# Reading side-chain replacements in a histidinol-phosphatase minibinder

The target was histidinol-phosphatase from Gammaproteobacteria.

Target sequence: MPLALFDLDDTLIDGDCATLWGRYMTELGWVEKTAFLHQERRLMELYAEGRLAMEDYMDFSLAPIAGRTPAEIAGAVEDFVARIIAPRIHADALRCLERHRQAGDRLLIISASAHFLVSAIGRRLGVDEVLAIDLEERDGLYTGRTRGTLTYREGKVRRLDAWLAQEGETLAGATFYSDSRNDLPLLSRVDRPHTVNPDPALLGHAREAGWPVLEWR

Starting minibinder sequence: RSLYGLSPENEAIAREKLRLIEDPDNRRDGFRQLKKFMKSLPDDPDGDRSEAARVLDIFFEARERFEQ

The two are predicted to dock like this:
Amino acid sequence: MPLALFDLDDTLIDGDCATLWGRYMTELGWVEKTAFLHQERRLMELYAEGRLAMEDYMDFSLAPIAGRTPAEIAGAVEDFVARIIAPRIHADALRCLERHRQAGDRLLIISASAHFLVSAIGRRLGVDEVLAIDLEERDGLYTGRTRGTLTYREGKVRRLDAWLAQEGETLAGATFYSDSRNDLPLLSRVDRPHTVNPDPALLGHAREAGWPVLEWR
Amino acid sequence: RSLYGLSPENEAIAREKLRLIEDPDNRRDGFRQLKKFMKSLPDDPDGDRSEAARVLDIFFEARERFEQ
């Protein structure tokens, strides 16, 4: 039963769920808006200078959830998904998910976003599995830190390989959809790579490799 | 001079995203695409700044100009 793998941000949805979640947290009063935007700018500057580790970005994005229960976060995320994410789901993405579902493929989202966001969105989309950035918990509370290998760049392949071994699955005939050069390791690993609204670097690679270039809306 | 210091290909892409930003109907999408473009660029310095950093400067200059 082939796997149909999907990146989430800028692939299944029109936008970045972590950025949208950050804005949502300002609505909840969990972060002050001016301070949030100021720190976001500083992190973007560090990123553009090659000085930002993905872990540092995650620490910033997860700090507001530190000391909260997974149940409290899940409750807030359900409203976030219903109000903010749902209108941004690409209609073409829904058609693609349904086509694979009808073919009997096992649907999996693999994303560089926090598990509580990706799992809620995955439930709304009716996917079978999610692989996302796992979060550390202590005494029933989120610590604000990540746990384990990040589902980012080569880490997506490592996390997927571990999941395949656990599930007794293979990548034979697997399809993967992504918009980002960051996903080149996984795109190069699957039998049926597809690019969706690709960034310029990925578009260039897709043209050279003969990979499909899809426009989803 | 906001586009100086980019390769001709990257300058053309940045100008395309700025065109979207200049149109109020496309402004939000233009900012999103310009940020995505910045993230796709090398972050190694080429001269004083990386191409990613140069595009980020363009992004913030546009945000200051068009979102006041």
């Amino acid at each position: 039963m082939p796997l149909a793998l999907f990146d989430l941000d800028d692939t299944l949805i029109d936008g970045d769920c972590a950025t949208l979640w950050g804005r949502y947290m300002t609505e909840l009063g969990w972060v002050e808006k001016t301070a949030f935007l100021h720190q976001e700018r500083r992190l973007m500057e560090l990123y553009a200078e090659g000085r930002l580790a993905m872990e540092d970005y995650m620490d910033f994005s997860l700090a507001p959830i530190a000391g909260r229960t997974p149940a409290e976060i899940a409750g807030a995320v359900e409203d976030f998904v219903a109000r903010i994410i749902a209108p941004r789901i690409h209609a073409d993405a829904l058609r693609c998910l349904e086509r694979h579902r009808q073919a009997g493929d096992r649907l999996l989202i693999i994303s560089a976003s926090a598990h509580f966001l990706v799992s809620a969105i995955g439930r709304r989309l009716g996917v079978d599995e999610v692989l996302a950035i796992d979060l550390e918990e202590r005494d029933g509370l989120y610590t604000g830190r990540t746990r384990g290998t990040l589902t980012y760049r080569e880490g997506k392949v490592r996390r997927l390989d571990a999941w395949l071994a656990q599930e007794g699955e293979t990548l034979a005939g697997a399809t993967f959809y992504s918009d980002s050069r960051n996903d080149l390791p996984l795109l190069s690993r699957v039998d049926r790579p597809h690019t969706v609204n690709p960034d310029p670097a990925l578009l260039g690679h897709a043209r050279e490799a003969g990979w499909p270039v899809l426009e989803w809306r | 001079r906001s586009l100086y210091g980019l390769s001709p290909e990257n300058e053309a892409i940045a100008r395309e995203k700025l065109r979207l930003i200049e149109d109020p109907d496309n402004r939000r999408d233009g900012f999103r695409q310009l940020k995505k473009f910045m993230k796709s660029l090398p972050d190694d310095p080429d001269g004083d700044r990386s191409e990613a950093a140069r595009v980020l400067d363009i992004f913030f200059e546009a945000r200051e100009r068009f979102e006041q």

Every structure and binding effect described here was predicted by computation, not measured.

## Round 1: Ala52 to Gln

Ala52, in the binder's third helix, rested against the target's Ala48. Replacing it with Gln was predicted to be unfavorable for binding. The variant could not be placed reliably on the target, so its contacts were unknown. Gln may have been too long for so close an approach.

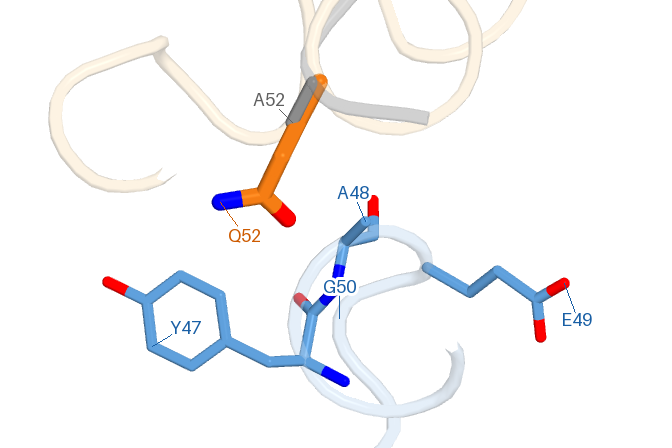
Ala52 to Gln, overlaid on the earlier pose near target Ala48, with the old side chain gray, the new one orange and target residues blue. Only one of the repeated predictions is pictured each time, with dashes for its possible hydrogen bonds; a bond that most other predictions lack is treated as absent in the text.

## Round 2: Lys36 to Ile

Lys36, in the binder's second helix, formed a salt bridge with the target's Asp179 and a hydrogen bond to its Asn197 backbone. The Ile variant was a weaker predicted binder than the starting design. Its pose was uncertain, but a hydrocarbon side chain can make neither interaction, which probably mattered.

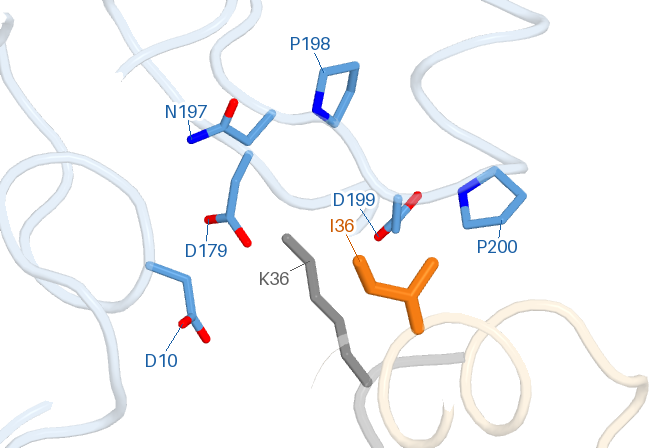
Lys36 to Ile, near target Asp10, Asp179, Asn197 and Asp199.

## Round 3: Phe59 to Val

Phe59, in the binder's third helix, lay against the target's Met44. With Val there, the prediction was impaired binding. No dependable pose emerged; perhaps Val was too short to cover the methionine as the ring had.

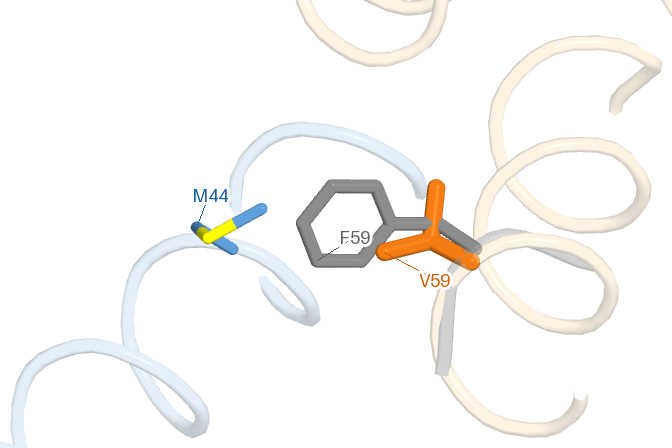
Phe59 to Val, overlaid on the earlier pose beside target Met44.

## Round 4: Lys35 to Gln and Ser40 to His

In the binder's second helix, Lys35 leaned on the target's Met44, while Ser40 touched the target's Asp199 and made a backbone hydrogen bond to its Arg181. The consequence of the two replacements was a predicted loss in binding. The complex was too uncertain to read, and neither change could be blamed individually.

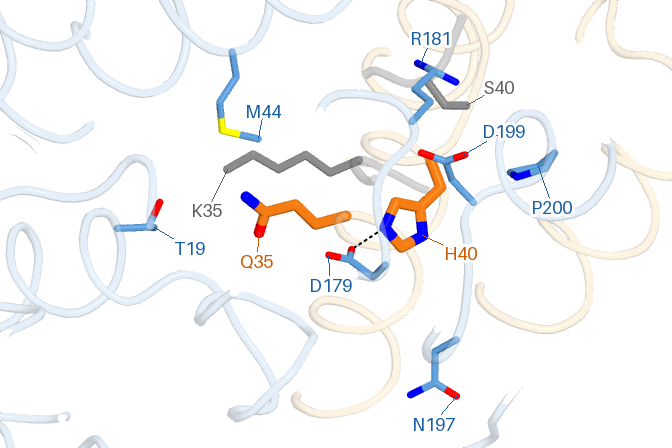
Lys35 to Gln and Ser40 to His, with target Met44, Arg181 and Asp199.

## Round 5: Leu56 to Ile

Leu56, in the binder's third helix, nestled among the target's Met44, Glu45 and Ala48. Ile made the predicted binding weaker, again without a trustworthy pose. Ile is as large as Leu but branches nearer the backbone, so shape may have mattered here. The starting design remained the best design so far.

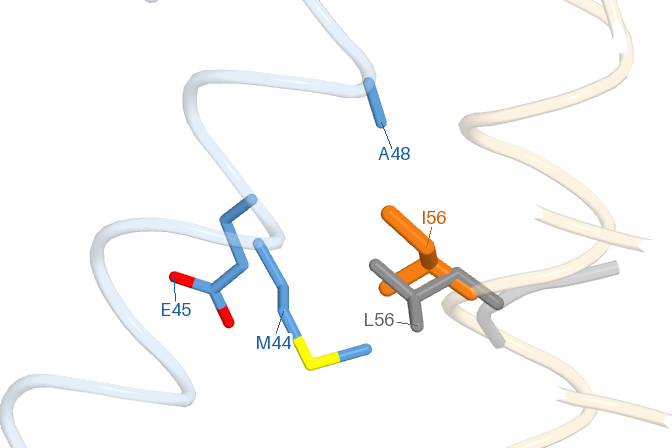
Leu56 to Ile, beside target Met44, Glu45 and Ala48.

## Round 6: Pro42 to Ala

Pro42, late in the binder's second helix, only grazed the target's Arg181. Replacing it with Ala was predicted to be highly favorable for binding, and this variant became the best design so far.

Ala42 settled against the target's Tyr47 and Ala48. The binder's Asp43 left the target's Gly50 and hydrogen-bonded to its Tyr47, while the binder's Lys39 and Ser50 lost their hydrogen bonds to the target. Proline lacks a backbone amide hydrogen and restricts helix geometry, so removing it plausibly let this segment seat better.

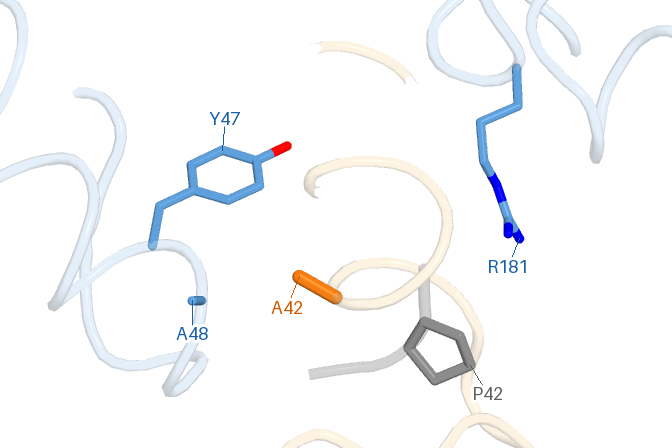
Pro42 to Ala, with target Tyr47, Ala48 and Arg181.

## Round 7: Phe60 to Leu

Phe60, in the binder's third helix, contacted the target's Arg41 and Met44. The Leu variant was a much weaker predicted binder than the best design so far. Leu60 reached only Arg41, and other contacts shifted, with the binder's Lys35 also leaving the target's Met44. A flat aromatic ring may have suited this surface better than a branched chain.

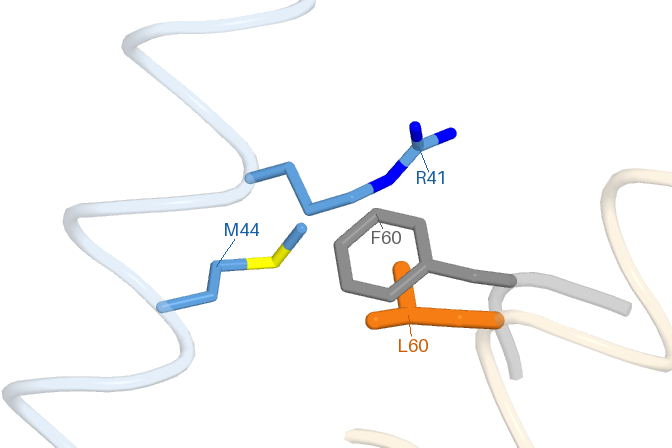
Phe60 to Leu, beside target Arg41 and Met44.

## Round 8: Arg49 to Lys and Ala52 to Ser

In the binder's third helix, Arg49 lay against the target's Glu49, and Ala52 now only brushed the target's Ala48. The prediction for the two replacements was improved binding, and both were carried forward.

Lys49 touched the target's Glu49 and Gly50, and Ser52 hydrogen-bonded to the target's Ala48 backbone. The binder's Asp43 also gained a hydrogen bond to the target's Asn182. Ser may have fitted where Gln had not because it offers a polar group with little bulk, although neither replacement was tested alone.

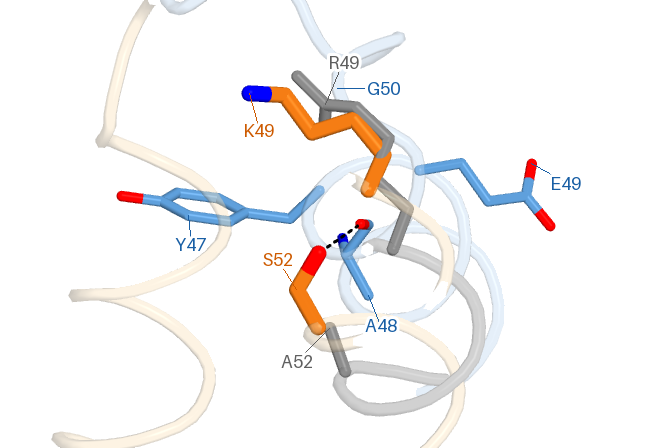
Arg49 to Lys and Ala52 to Ser, near target Ala48, Glu49 and Gly50.

## Round 9: Asp43 to Glu

Asp43, ending the binder's second helix, hydrogen-bonded to the target's Tyr47 and Asn182, touched its Arg181 and formed a salt bridge with its Arg153. Lengthening it to Glu brought a predicted loss in binding and was not kept. Glu43 retained the hydrogen bonds but lost the salt bridge and the Arg181 contact. The extra methylene probably misplaced the charge.

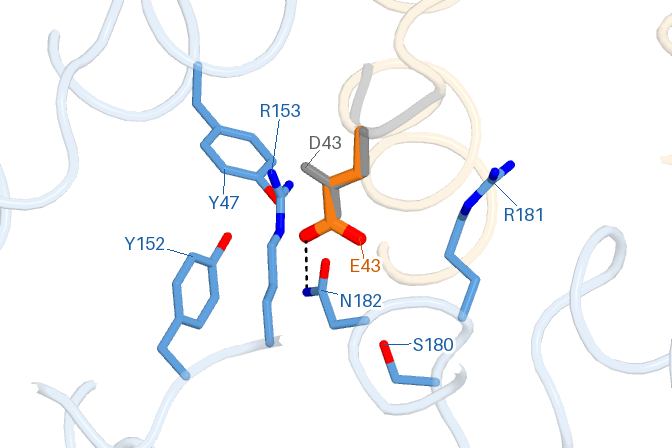
Asp43 to Glu, among target Tyr47, Arg153, Arg181 and Asn182.

## Round 10: Lys36 to Glu

The binder's Lys36 still bonded to the target's Asp179 and Asn197, and now also touched its Asp10 and Asp199. Glu made the predicted binding far weaker. It found a salt bridge with the target's Arg181, but put negative charge beside Asp10 and Asp199, and the binder's Ile13 and Phe37 came away from the target's Pro200. Together with the Ile result, this suggested that the acidic site needed a positive partner.

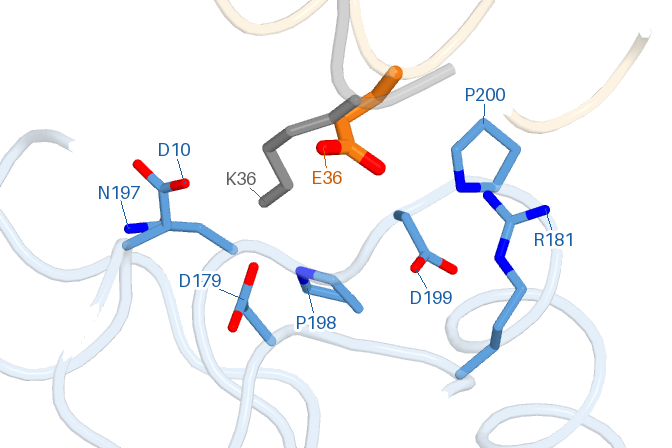
Lys36 to Glu, among target Asp10, Asp179, Arg181 and Asp199.

## Round 11: Lys35 to Leu and Phe37 to Lys

In the binder's second helix, Lys35 contacted the target's Met44 and Phe37 covered the target's Pro200. Together, the replacements were predicted to be strongly unfavorable for binding. Leu35 kept the Met44 contact, but Lys37 scarcely reached Pro200, and the binder's Ile13 lost it too. Disturbing this nonpolar patch may have been costly, though the pair did not isolate the cause.

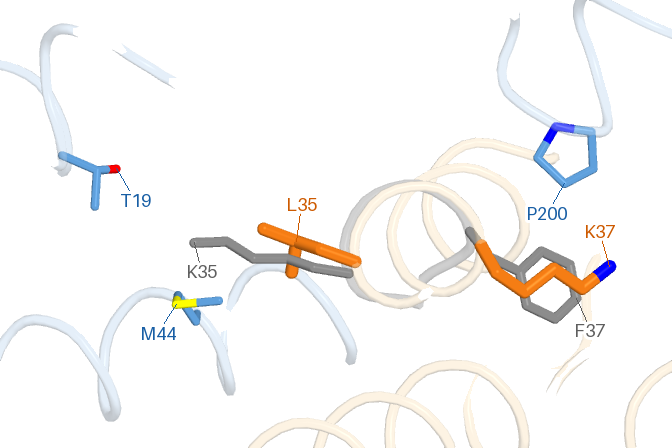
Lys35 to Leu and Phe37 to Lys, with target Met44 and Pro200.

## Round 12: Ala53 to Val

Ala53, in the binder's third helix, made only slight contact with the target's Ala48. The Val variant was a stronger predicted binder and became the best design so far. Val53 pressed against the target's Ala48 and Glu49, probably filling space that Ala had left open. The gain came despite a lost salt bridge between the binder's Arg28 and the target's Asp14.

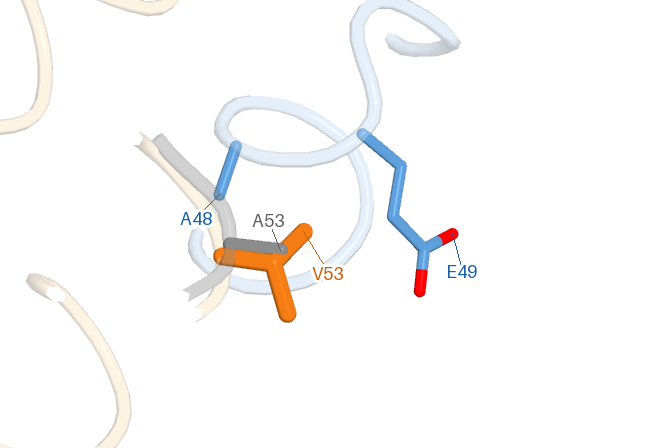
Ala53 to Val, beside target Ala48 and Glu49.

## Round 13: Phe60 to Tyr

The binder's Phe60 still lay against the target's Arg41 and Met44. For Tyr, the prediction was essentially unaltered binding, and Phe was retained. Like Leu, Tyr contacted only Arg41, so losing Met44 could not by itself explain the Leu result. The aromatic ring seemed the more important feature.

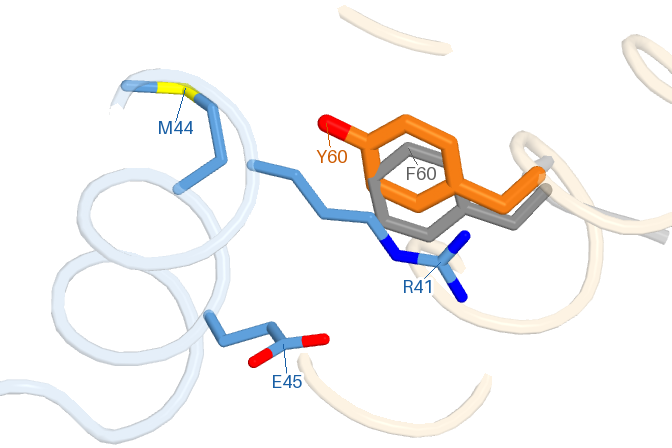
Phe60 to Tyr, near target Arg41, Met44 and Glu45.

## Round 14: Arg63 to Tyr

Arg63, in the binder's third helix, sat near the target's Arg23, which is also positive. Replacing it with Tyr made no clear difference to predicted binding and was not kept. Tyr63 removed the like-charge pairing but found no lasting partner, suggesting that any repulsion had been mild.

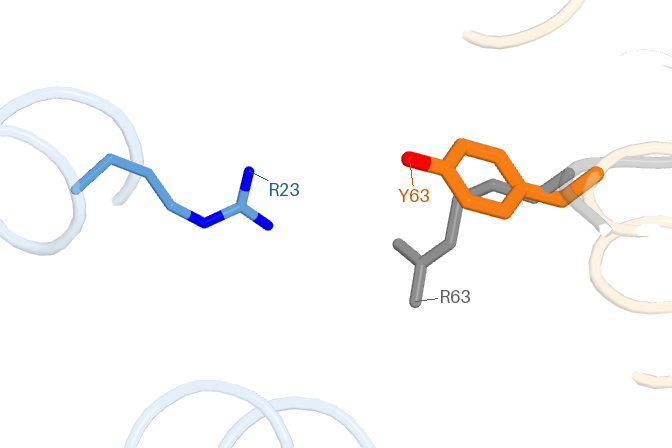
Arg63 to Tyr, near target Arg23.

## Round 15: Phe37 to Leu and Phe60 to Tyr

The binder's Phe37 covered the target's Pro200, and its Phe60 met the target's Arg41 and Met44. These replacements left predicted binding about the same, and neither was kept. Tyr60 again touched only Arg41, and Leu37 hardly met Pro200. Close contact from position 37 therefore appeared dispensable, and the loss in round 11 may instead have reflected the added charge there or the change at 35.

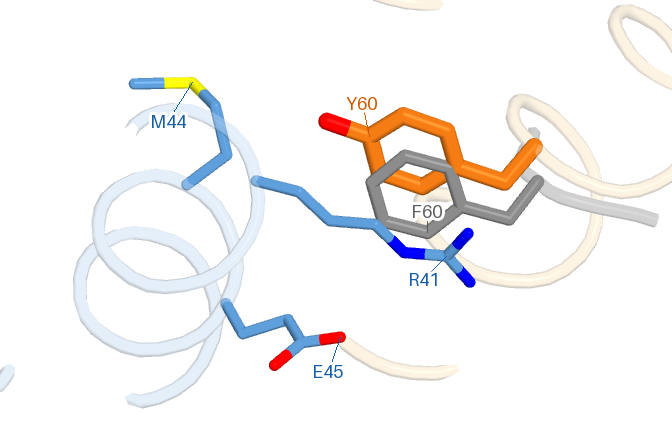
Phe60 to Tyr, one of this round's replacements, near target Arg41, Met44 and Glu45.

## Round 16: Tyr4 to Phe

Tyr4, in a loop near the binder's N-terminus, had no persistent contact with the target. Replacing it with Phe was predicted to be neutral for binding and was not adopted. Phe4 also stayed clear of the target, so the hydroxyl presumably contributed little.

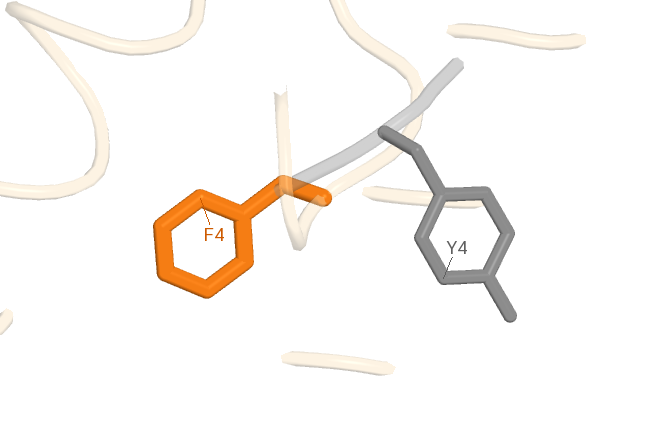
Tyr4 to Phe, with no target residue close enough to show.

## Round 17: Ile58 to Leu

Ile58, in the binder's third helix, did not engage the target. The Leu variant was about equal to the best design so far in predicted binding and was not kept. Leu58 made no lasting contact either. The salt bridge from the binder's Arg28 to the target's Asp14 returned, as in rounds 14 and 15, without evident benefit.

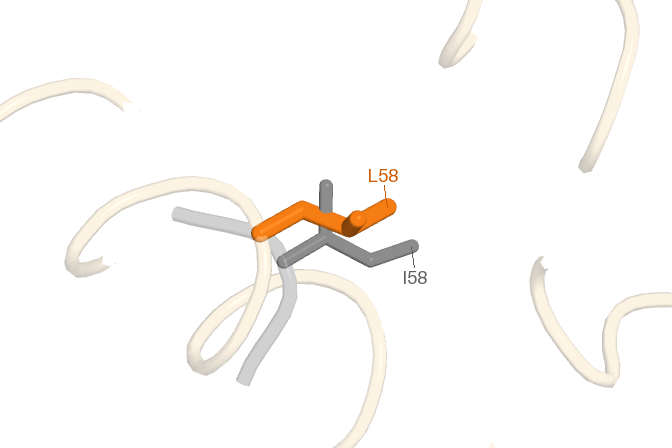
Ile58 to Leu, with no target residue within drawing distance.

## What the predictions favored

The best design overall came from round 12 and carried Pro42 to Ala, Arg49 to Lys, Ala52 to Ser and Ala53 to Val. It was predicted to bind far better than the starting design, with a confidently modelled interface.

Final minibinder sequence: RSLYGLSPENEAIAREKLRLIEDPDNRRDGFRQLKKFMKSLADDPDGDKSESVRVLDIFFEARERFEQ

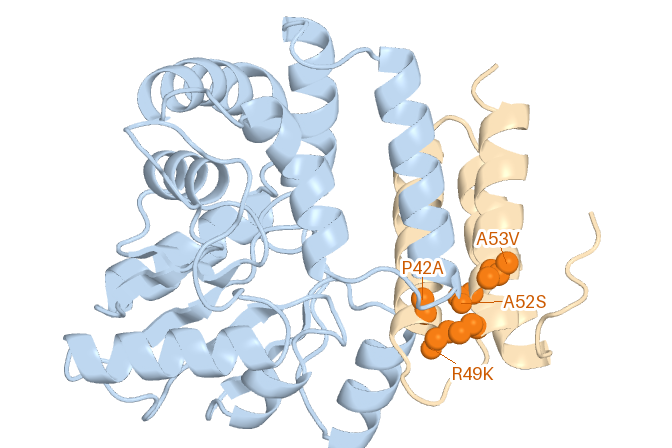
The final complex, with the target pale blue, the binder pale orange and side chains differing from the start as orange spheres.

Along the target's helix from Arg41 to Glu49, the predictions favored closely fitted side chains on the binder: Ala at 42, Val at 53, Leu at 56, Phe at 59 and an aromatic ring at 60. They also favored Ser52, bonded to the target's Ala48 backbone, in combination with the binder's Lys49.

At the target's polar loops, both charge and reach appeared to matter. The binder's Lys36 suited the acidic site around the target's Asp179, and its short Asp43 suited the target's Arg153, Tyr47 and Asn182. The binder's Ile13 and Phe37 covered the target's Pro200, with Leu tolerated at 37 alongside Tyr60.

The predictions argued against proline at binder position 42, nonpolar or acidic residues at 36, a longer acid at 43, Gln at 52, Ile at 56, and smaller aliphatic residues at 59 or 60. They also disfavored pairing Gln35 with His40, or Leu35 with Lys37.